Biochemist: The target is the toxin RelG, with this sequence: MSYTVHILPRAQRQLAKLPAEVYPRVREALRALAEEPRPVGCRKLVGREGWRLRVGQYRVIYEIDDEQRLVTILDIGHRREVYRNSL

The starting binder is a nanobody: QVQLVESGGGLVQTGDSLRLSCAASGRTSSLNVMGWFRQAPGKERELVAAIIRSSGATYYADFAKGRFTISRDNAKNMLYLRMSSLKPEDTAVYYCAADSEVPLDYRASDFAYWGQGTQVTVSS

Structural biologist: All the structures and effects here come from computation, with no experimental measurement.

Biochemist: Numbering each chain sequentially, what does Y106I do in the binder's CDR3?

Structural biologist: Y106 hydrogen-bonds to target Y23 and rests against target R27. With isoleucine, predicted affinity decreases sharply, and no reliable binding pose emerges. Isoleucine has neither the hydroxyl nor the flat ring, so it probably cannot replace either interaction.

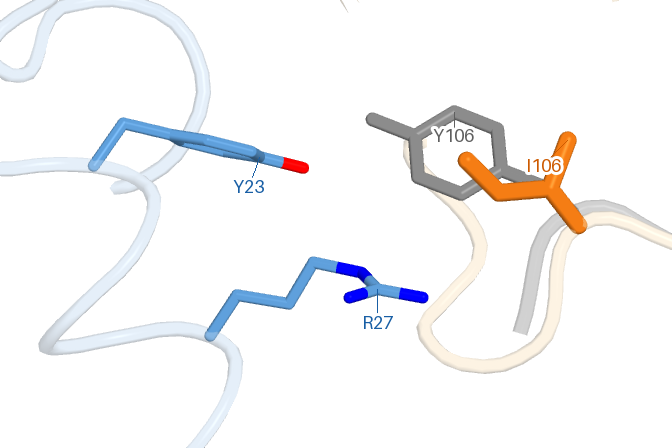
Y106I beside target Y23 and R27, with the old side chain in gray, the new one in orange and target residues in blue. In every panel, a dashed line is a polar contact in that particular model; the text follows the consensus of the predictions, so the two can differ.

Biochemist: What about L104H, in the same loop?

Structural biologist: L104 lies against the target's V5, R27, L30 and R31, and makes a backbone hydrogen bond to R27. Predicted affinity decreases steeply. The complex cannot be modelled with confidence, perhaps because a polar imidazole suits this greasy patch between strand and helix poorly.

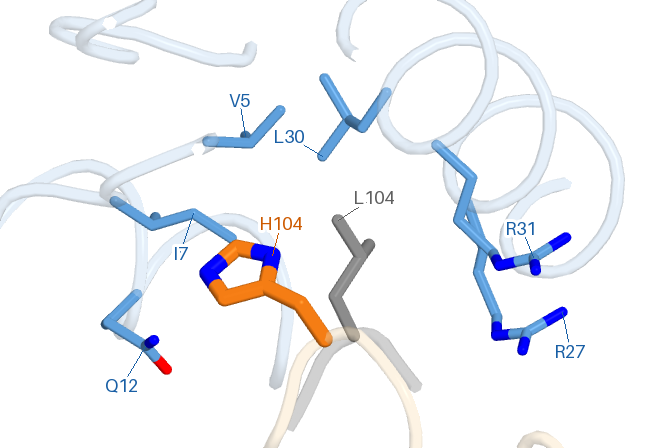
L104H overlaid on the parent's pose, with target V5, I7, R27, L30 and R31.

Biochemist: And its neighbour, with D105Q?

Structural biologist: D105 forms a salt bridge with target R31. The substitution decreases predicted affinity. Glutamine only grazes target R27, and a neutral amide is presumably a poorer partner than a carboxylate for this arginine-rich helix.

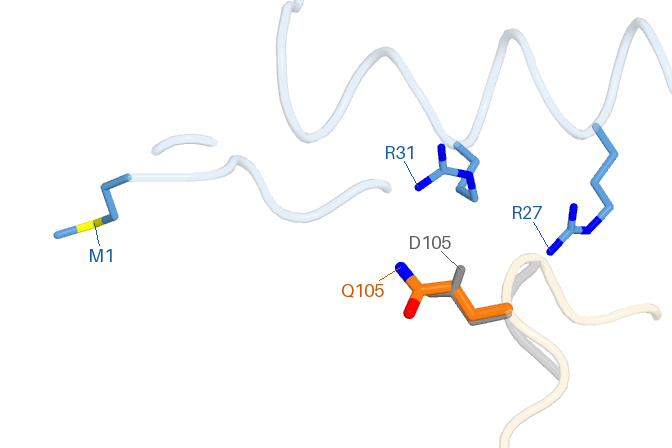
D105Q with target R27 and R31.

Biochemist: How does A57S fare in CDR2?

Structural biologist: A57 sits against A20 and Y23 of the target. Here predicted affinity decreases. Serine touches the same two residues, so the contacts offer no clear explanation, though its hydroxyl may lose water without gaining a partner.

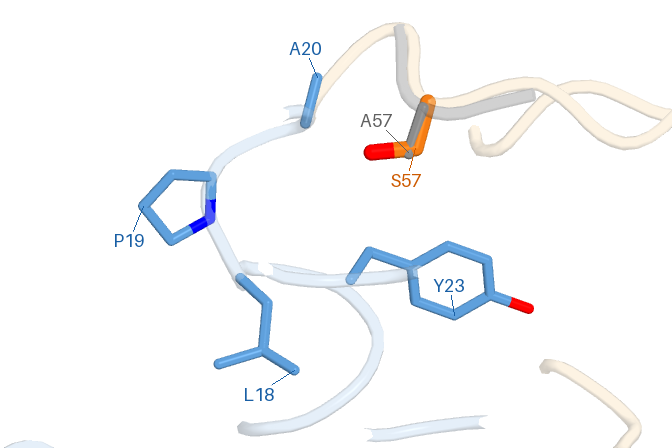
A57S with target L18, P19, A20 and Y23.

Biochemist: What happens with I52S, also in CDR2?

Structural biologist: I52 covers target A16 and Y23. There is a large decrease in predicted affinity, and the variant has no dependable pose. Small, polar serine likely leaves a gap where isoleucine supplies a nonpolar surface.

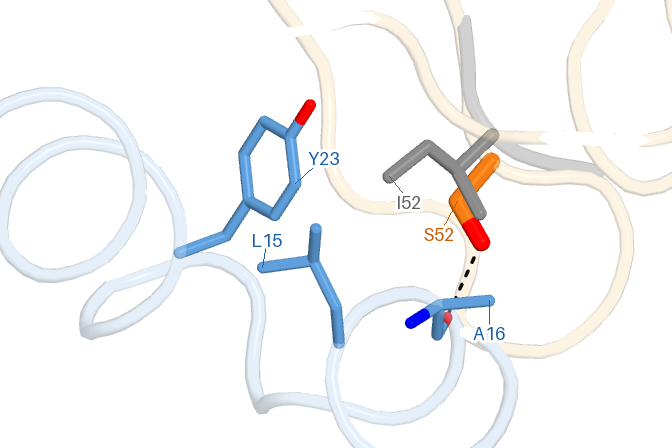
I52S with target L15, A16 and Y23.

Biochemist: Back in CDR3, what does L104Q do?

Structural biologist: It replaces the leucine lying among target V5, R27, L30 and R31. Predicted affinity decreases greatly, and the pose is again uncertain. As with histidine, the likely cost is putting a polar group where hydrocarbon fits.

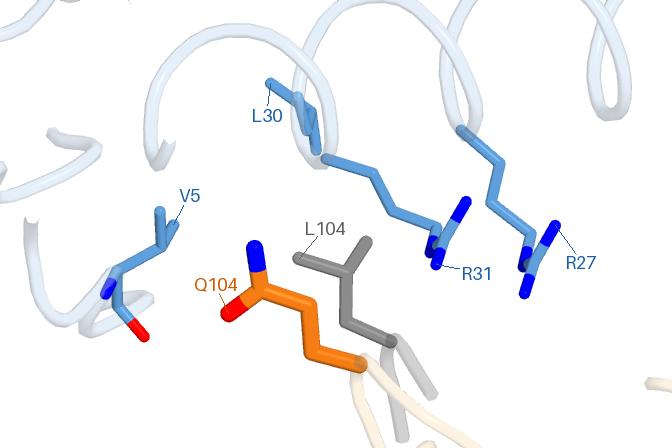
L104Q superimposed on the parent's pose, with target V5, R27, L30 and R31.

Biochemist: What about the charge reversal E101K?

Structural biologist: E101, in CDR3, makes only glancing contact with target Q12. Predicted affinity increases, and this variant becomes the parent. Lysine settles against Q12, and binder L104 now also reaches target I7. With no new salt bridge, the gain may come from a better-seated loop.

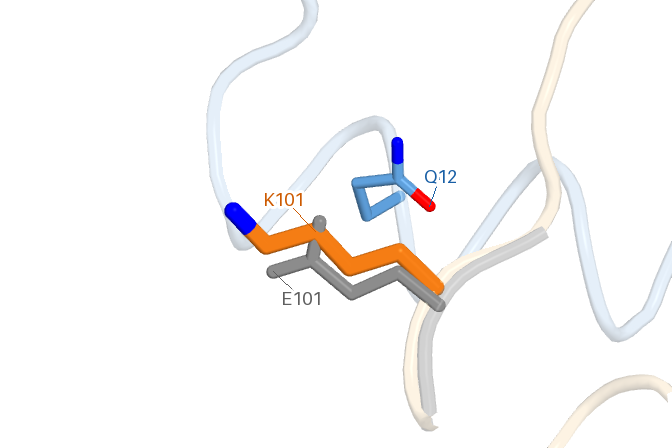
E101K beside target Q12.

Biochemist: On that parent, how does D105T compare?

Structural biologist: It removes the aspartate paired with target R31, and predicted affinity decreases a great deal. Threonine just brushes target R27 and R31. Both neutral replacements lose the charge, and threonine's branching might additionally strain the loop.

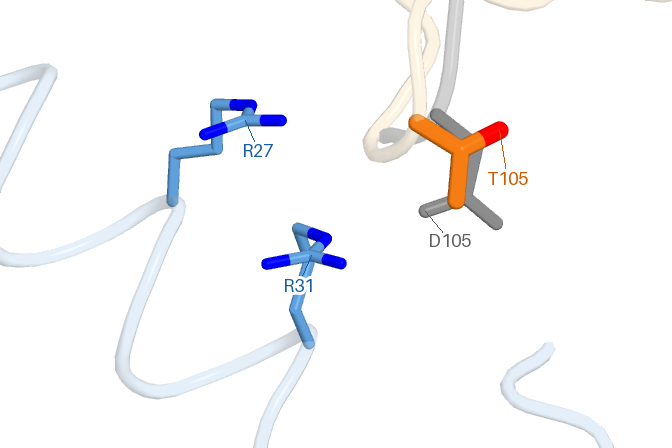
D105T with target R27 and R31.

Biochemist: And Y106E?

Structural biologist: The tyrosine is bonded to target Y23 and leans on target R27. A large decrease in predicted affinity follows. Glutamate forms a salt bridge with R27, but that apparently cannot make up for losing the ring and the bond to Y23.

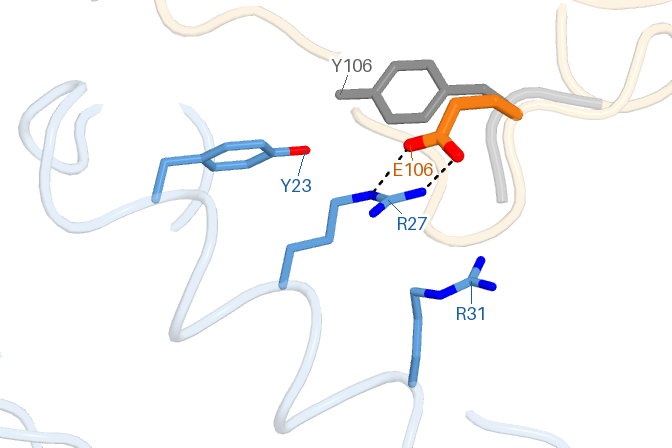
Y106E with target Y23, R27 and R31.

Biochemist: What does Y106W give?

Structural biologist: It exchanges that same tyrosine, with its links to target Y23 and R27, for a larger aromatic residue. Predicted affinity decreases sharply. Tryptophan touches both residues but lacks the hydrogen bond, suggesting that aromatic character alone is not enough.

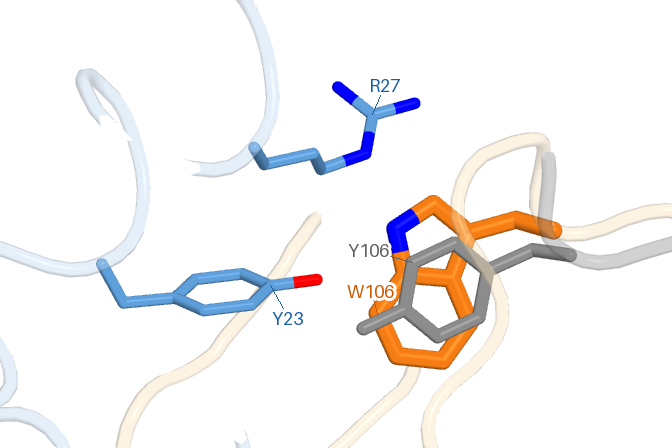
Y106W with target Y23 and R27.

Biochemist: How about I52F?

Structural biologist: This swaps the isoleucine over target A16 and Y23 for another hydrophobic residue. Predicted affinity decreases steeply, with no trustworthy pose. The ring may be too bulky. Taken with serine, it suggests that size and shape matter here.

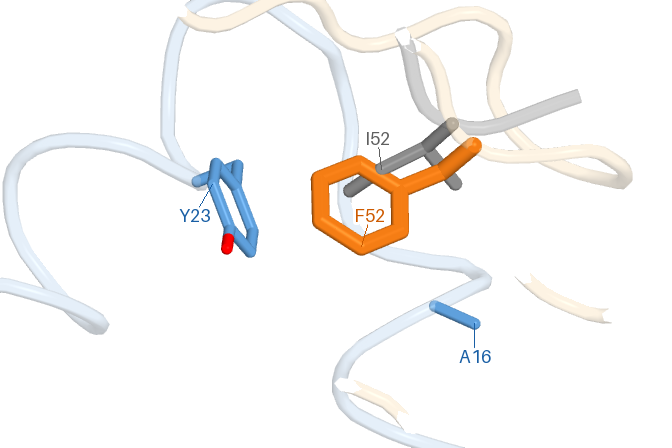
I52F with target A16 and Y23.

Biochemist: What does V102I do in CDR3?

Structural biologist: V102 makes a backbone hydrogen bond to target Q12 and nestles against target L15, A16 and Y23. The substitution increases predicted affinity and joins E101K in the parent. Isoleucine keeps all the same partners, and its extra carbon probably fills the space between them more snugly.

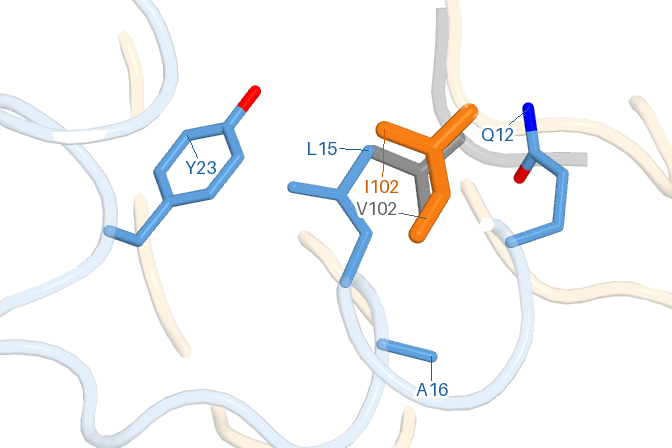
V102I with target Q12, L15, A16 and Y23.

Biochemist: And Y106W in this background?

Structural biologist: Y106 still bonds to target Y23 and lies against target R27. Predicted affinity again decreases greatly. Tryptophan now touches only Y23, without a hydrogen bond, which supports a need for tyrosine's particular shape and hydroxyl.

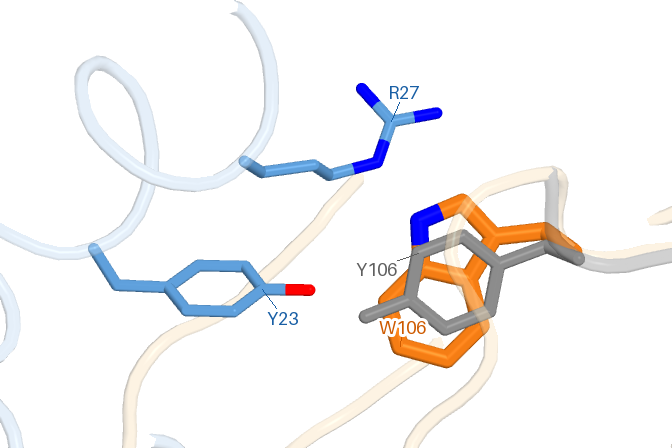
Y106W on the V102I parent, with target Y23 and R27.

Biochemist: Returning to CDR2, what about A57N?

Structural biologist: The alanine contacts target A20 and Y23. Predicted affinity is essentially unchanged, so the parent stays. Asparagine keeps those contacts and hydrogen-bonds to the backbone of target L18. Binder S55 gains a bond to the backbone of target A16, while binder Y106 loses contact with target R27. The gains and losses may cancel, and finding a partner for its polar group could be why asparagine is tolerated better than serine.

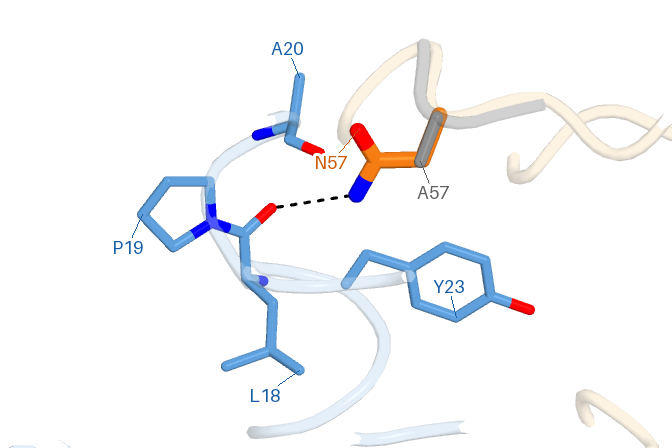
A57N with target L18, P19, A20 and Y23.

Biochemist: And Y59K, in the same loop?

Structural biologist: Y59 rests on target R27. Predicted affinity holds about steady, and the substitution is not kept. Lysine preserves the contact but brings a positive charge near the arginine. Its flexibility may let it pack while limiting the repulsion.

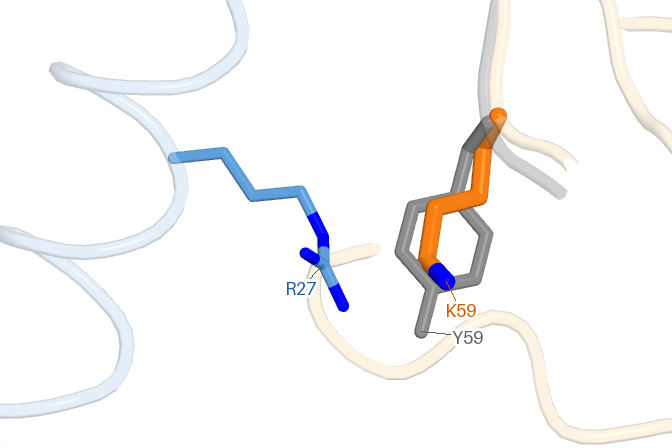
Y59K beside target R27.

Biochemist: What happens with K101F?

Structural biologist: The binder's lysine lies along target Q12. Phenylalanine causes a large decrease in predicted affinity. It also contacts Q12, so the contacts do not account for the difference. A rigid, nonpolar ring may suit this polar spot poorly.

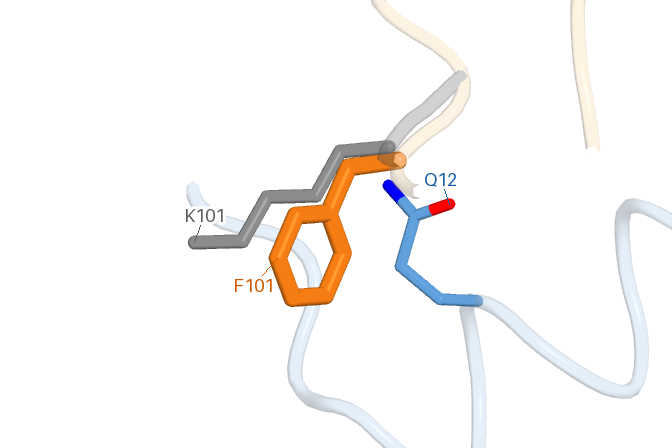
K101F beside target Q12.

Biochemist: How does L104Y fare?

Structural biologist: In this parent, L104 touches target V5, I7, L30 and R31 and keeps its backbone bond to target R27. Predicted affinity barely moves, and leucine stays. Tyrosine gives up I7 but retains the rest and hydrogen-bonds to the backbone of V5. Its ring probably supplies enough nonpolar surface while its hydroxyl finds a partner. The salt bridge from binder D105 to target R31 disappears, so that bridge alone may not explain the value of aspartate.

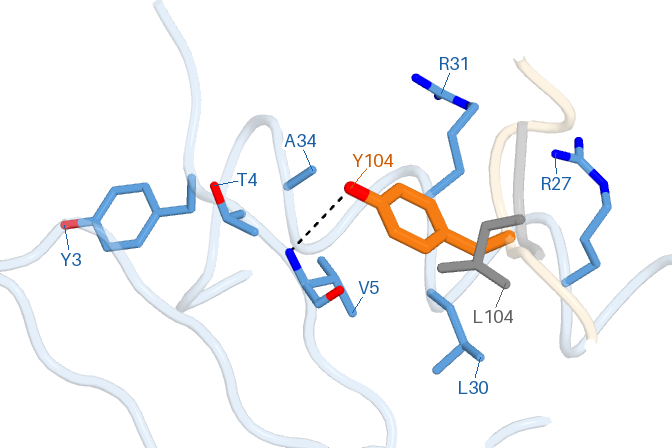
L104Y with target V5, R27, L30 and R31.

Biochemist: And L104I?

Structural biologist: It replaces the same leucine, set among target V5, I7, L30 and R31, with its isomer. There is no appreciable change in predicted affinity, and the parent stands. Isoleucine keeps these contacts and the backbone bond to target R27, although binder D105 loses its bridge to R31 and binder Y106 its contact with R27. The patch seems to accept several largely hydrophobic shapes.

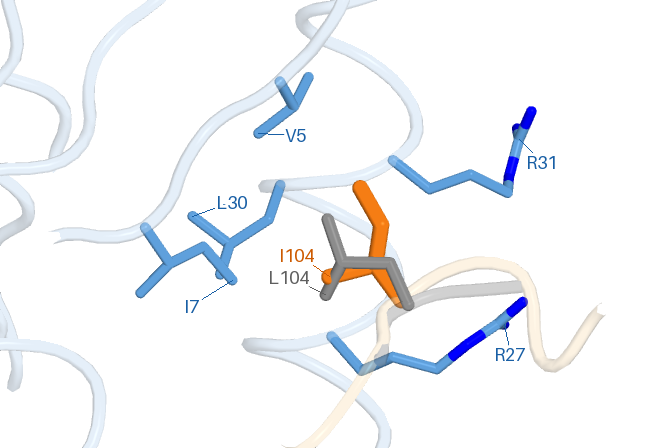
L104I with target V5, I7, R27, L30 and R31.

Biochemist: Which design is best overall?

Structural biologist: The one carrying E101K and V102I. Its predicted affinity is greatly increased over the start, and its interface is modelled with confidence. Its sequence is: QVQLVESGGGLVQTGDSLRLSCAASGRTSSLNVMGWFRQAPGKERELVAAIIRSSGATYYADFAKGRFTISRDNAKNMLYLRMSSLKPEDTAVYYCAADSKIPLDYRASDFAYWGQGTQVTVSS

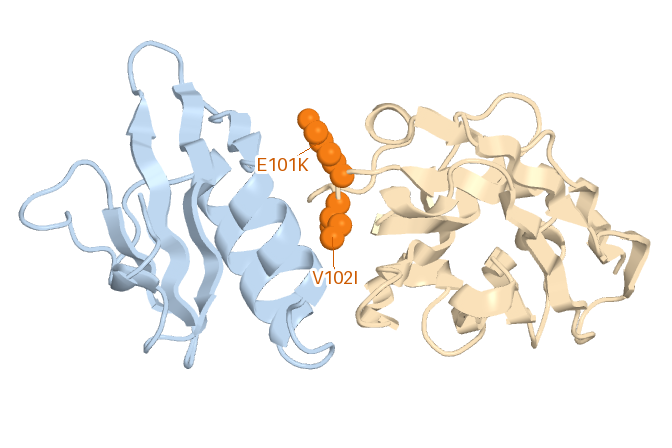
The final complex, with the target in pale blue, the binder in pale orange and the side chains at 101 and 102 as orange spheres.

Biochemist: So what does RelG want from a binder?

Structural biologist: The predictions favor closely fitted side chains around target Y23. On the binder, that means isoleucine at 52, isoleucine over valine at 102, and tyrosine at 106 to hydrogen-bond to Y23. Binder position 104 needs a largely hydrophobic residue against target V5 and L30, with leucine, isoleucine and tyrosine comparable. Aspartate is preferred at 105, near target R31, and lysine at 101, along target Q12. Position 57 accepts alanine or asparagine, and 59 tyrosine or lysine.

The predictions argue against serine or phenylalanine at 52, serine at 57, phenylalanine at 101, histidine or glutamine at 104, glutamine or threonine at 105, and isoleucine, glutamate or tryptophan at 106. A new salt bridge or hydrogen bond does not by itself increase predicted affinity here, and both gains appear to come from closer packing in CDR3.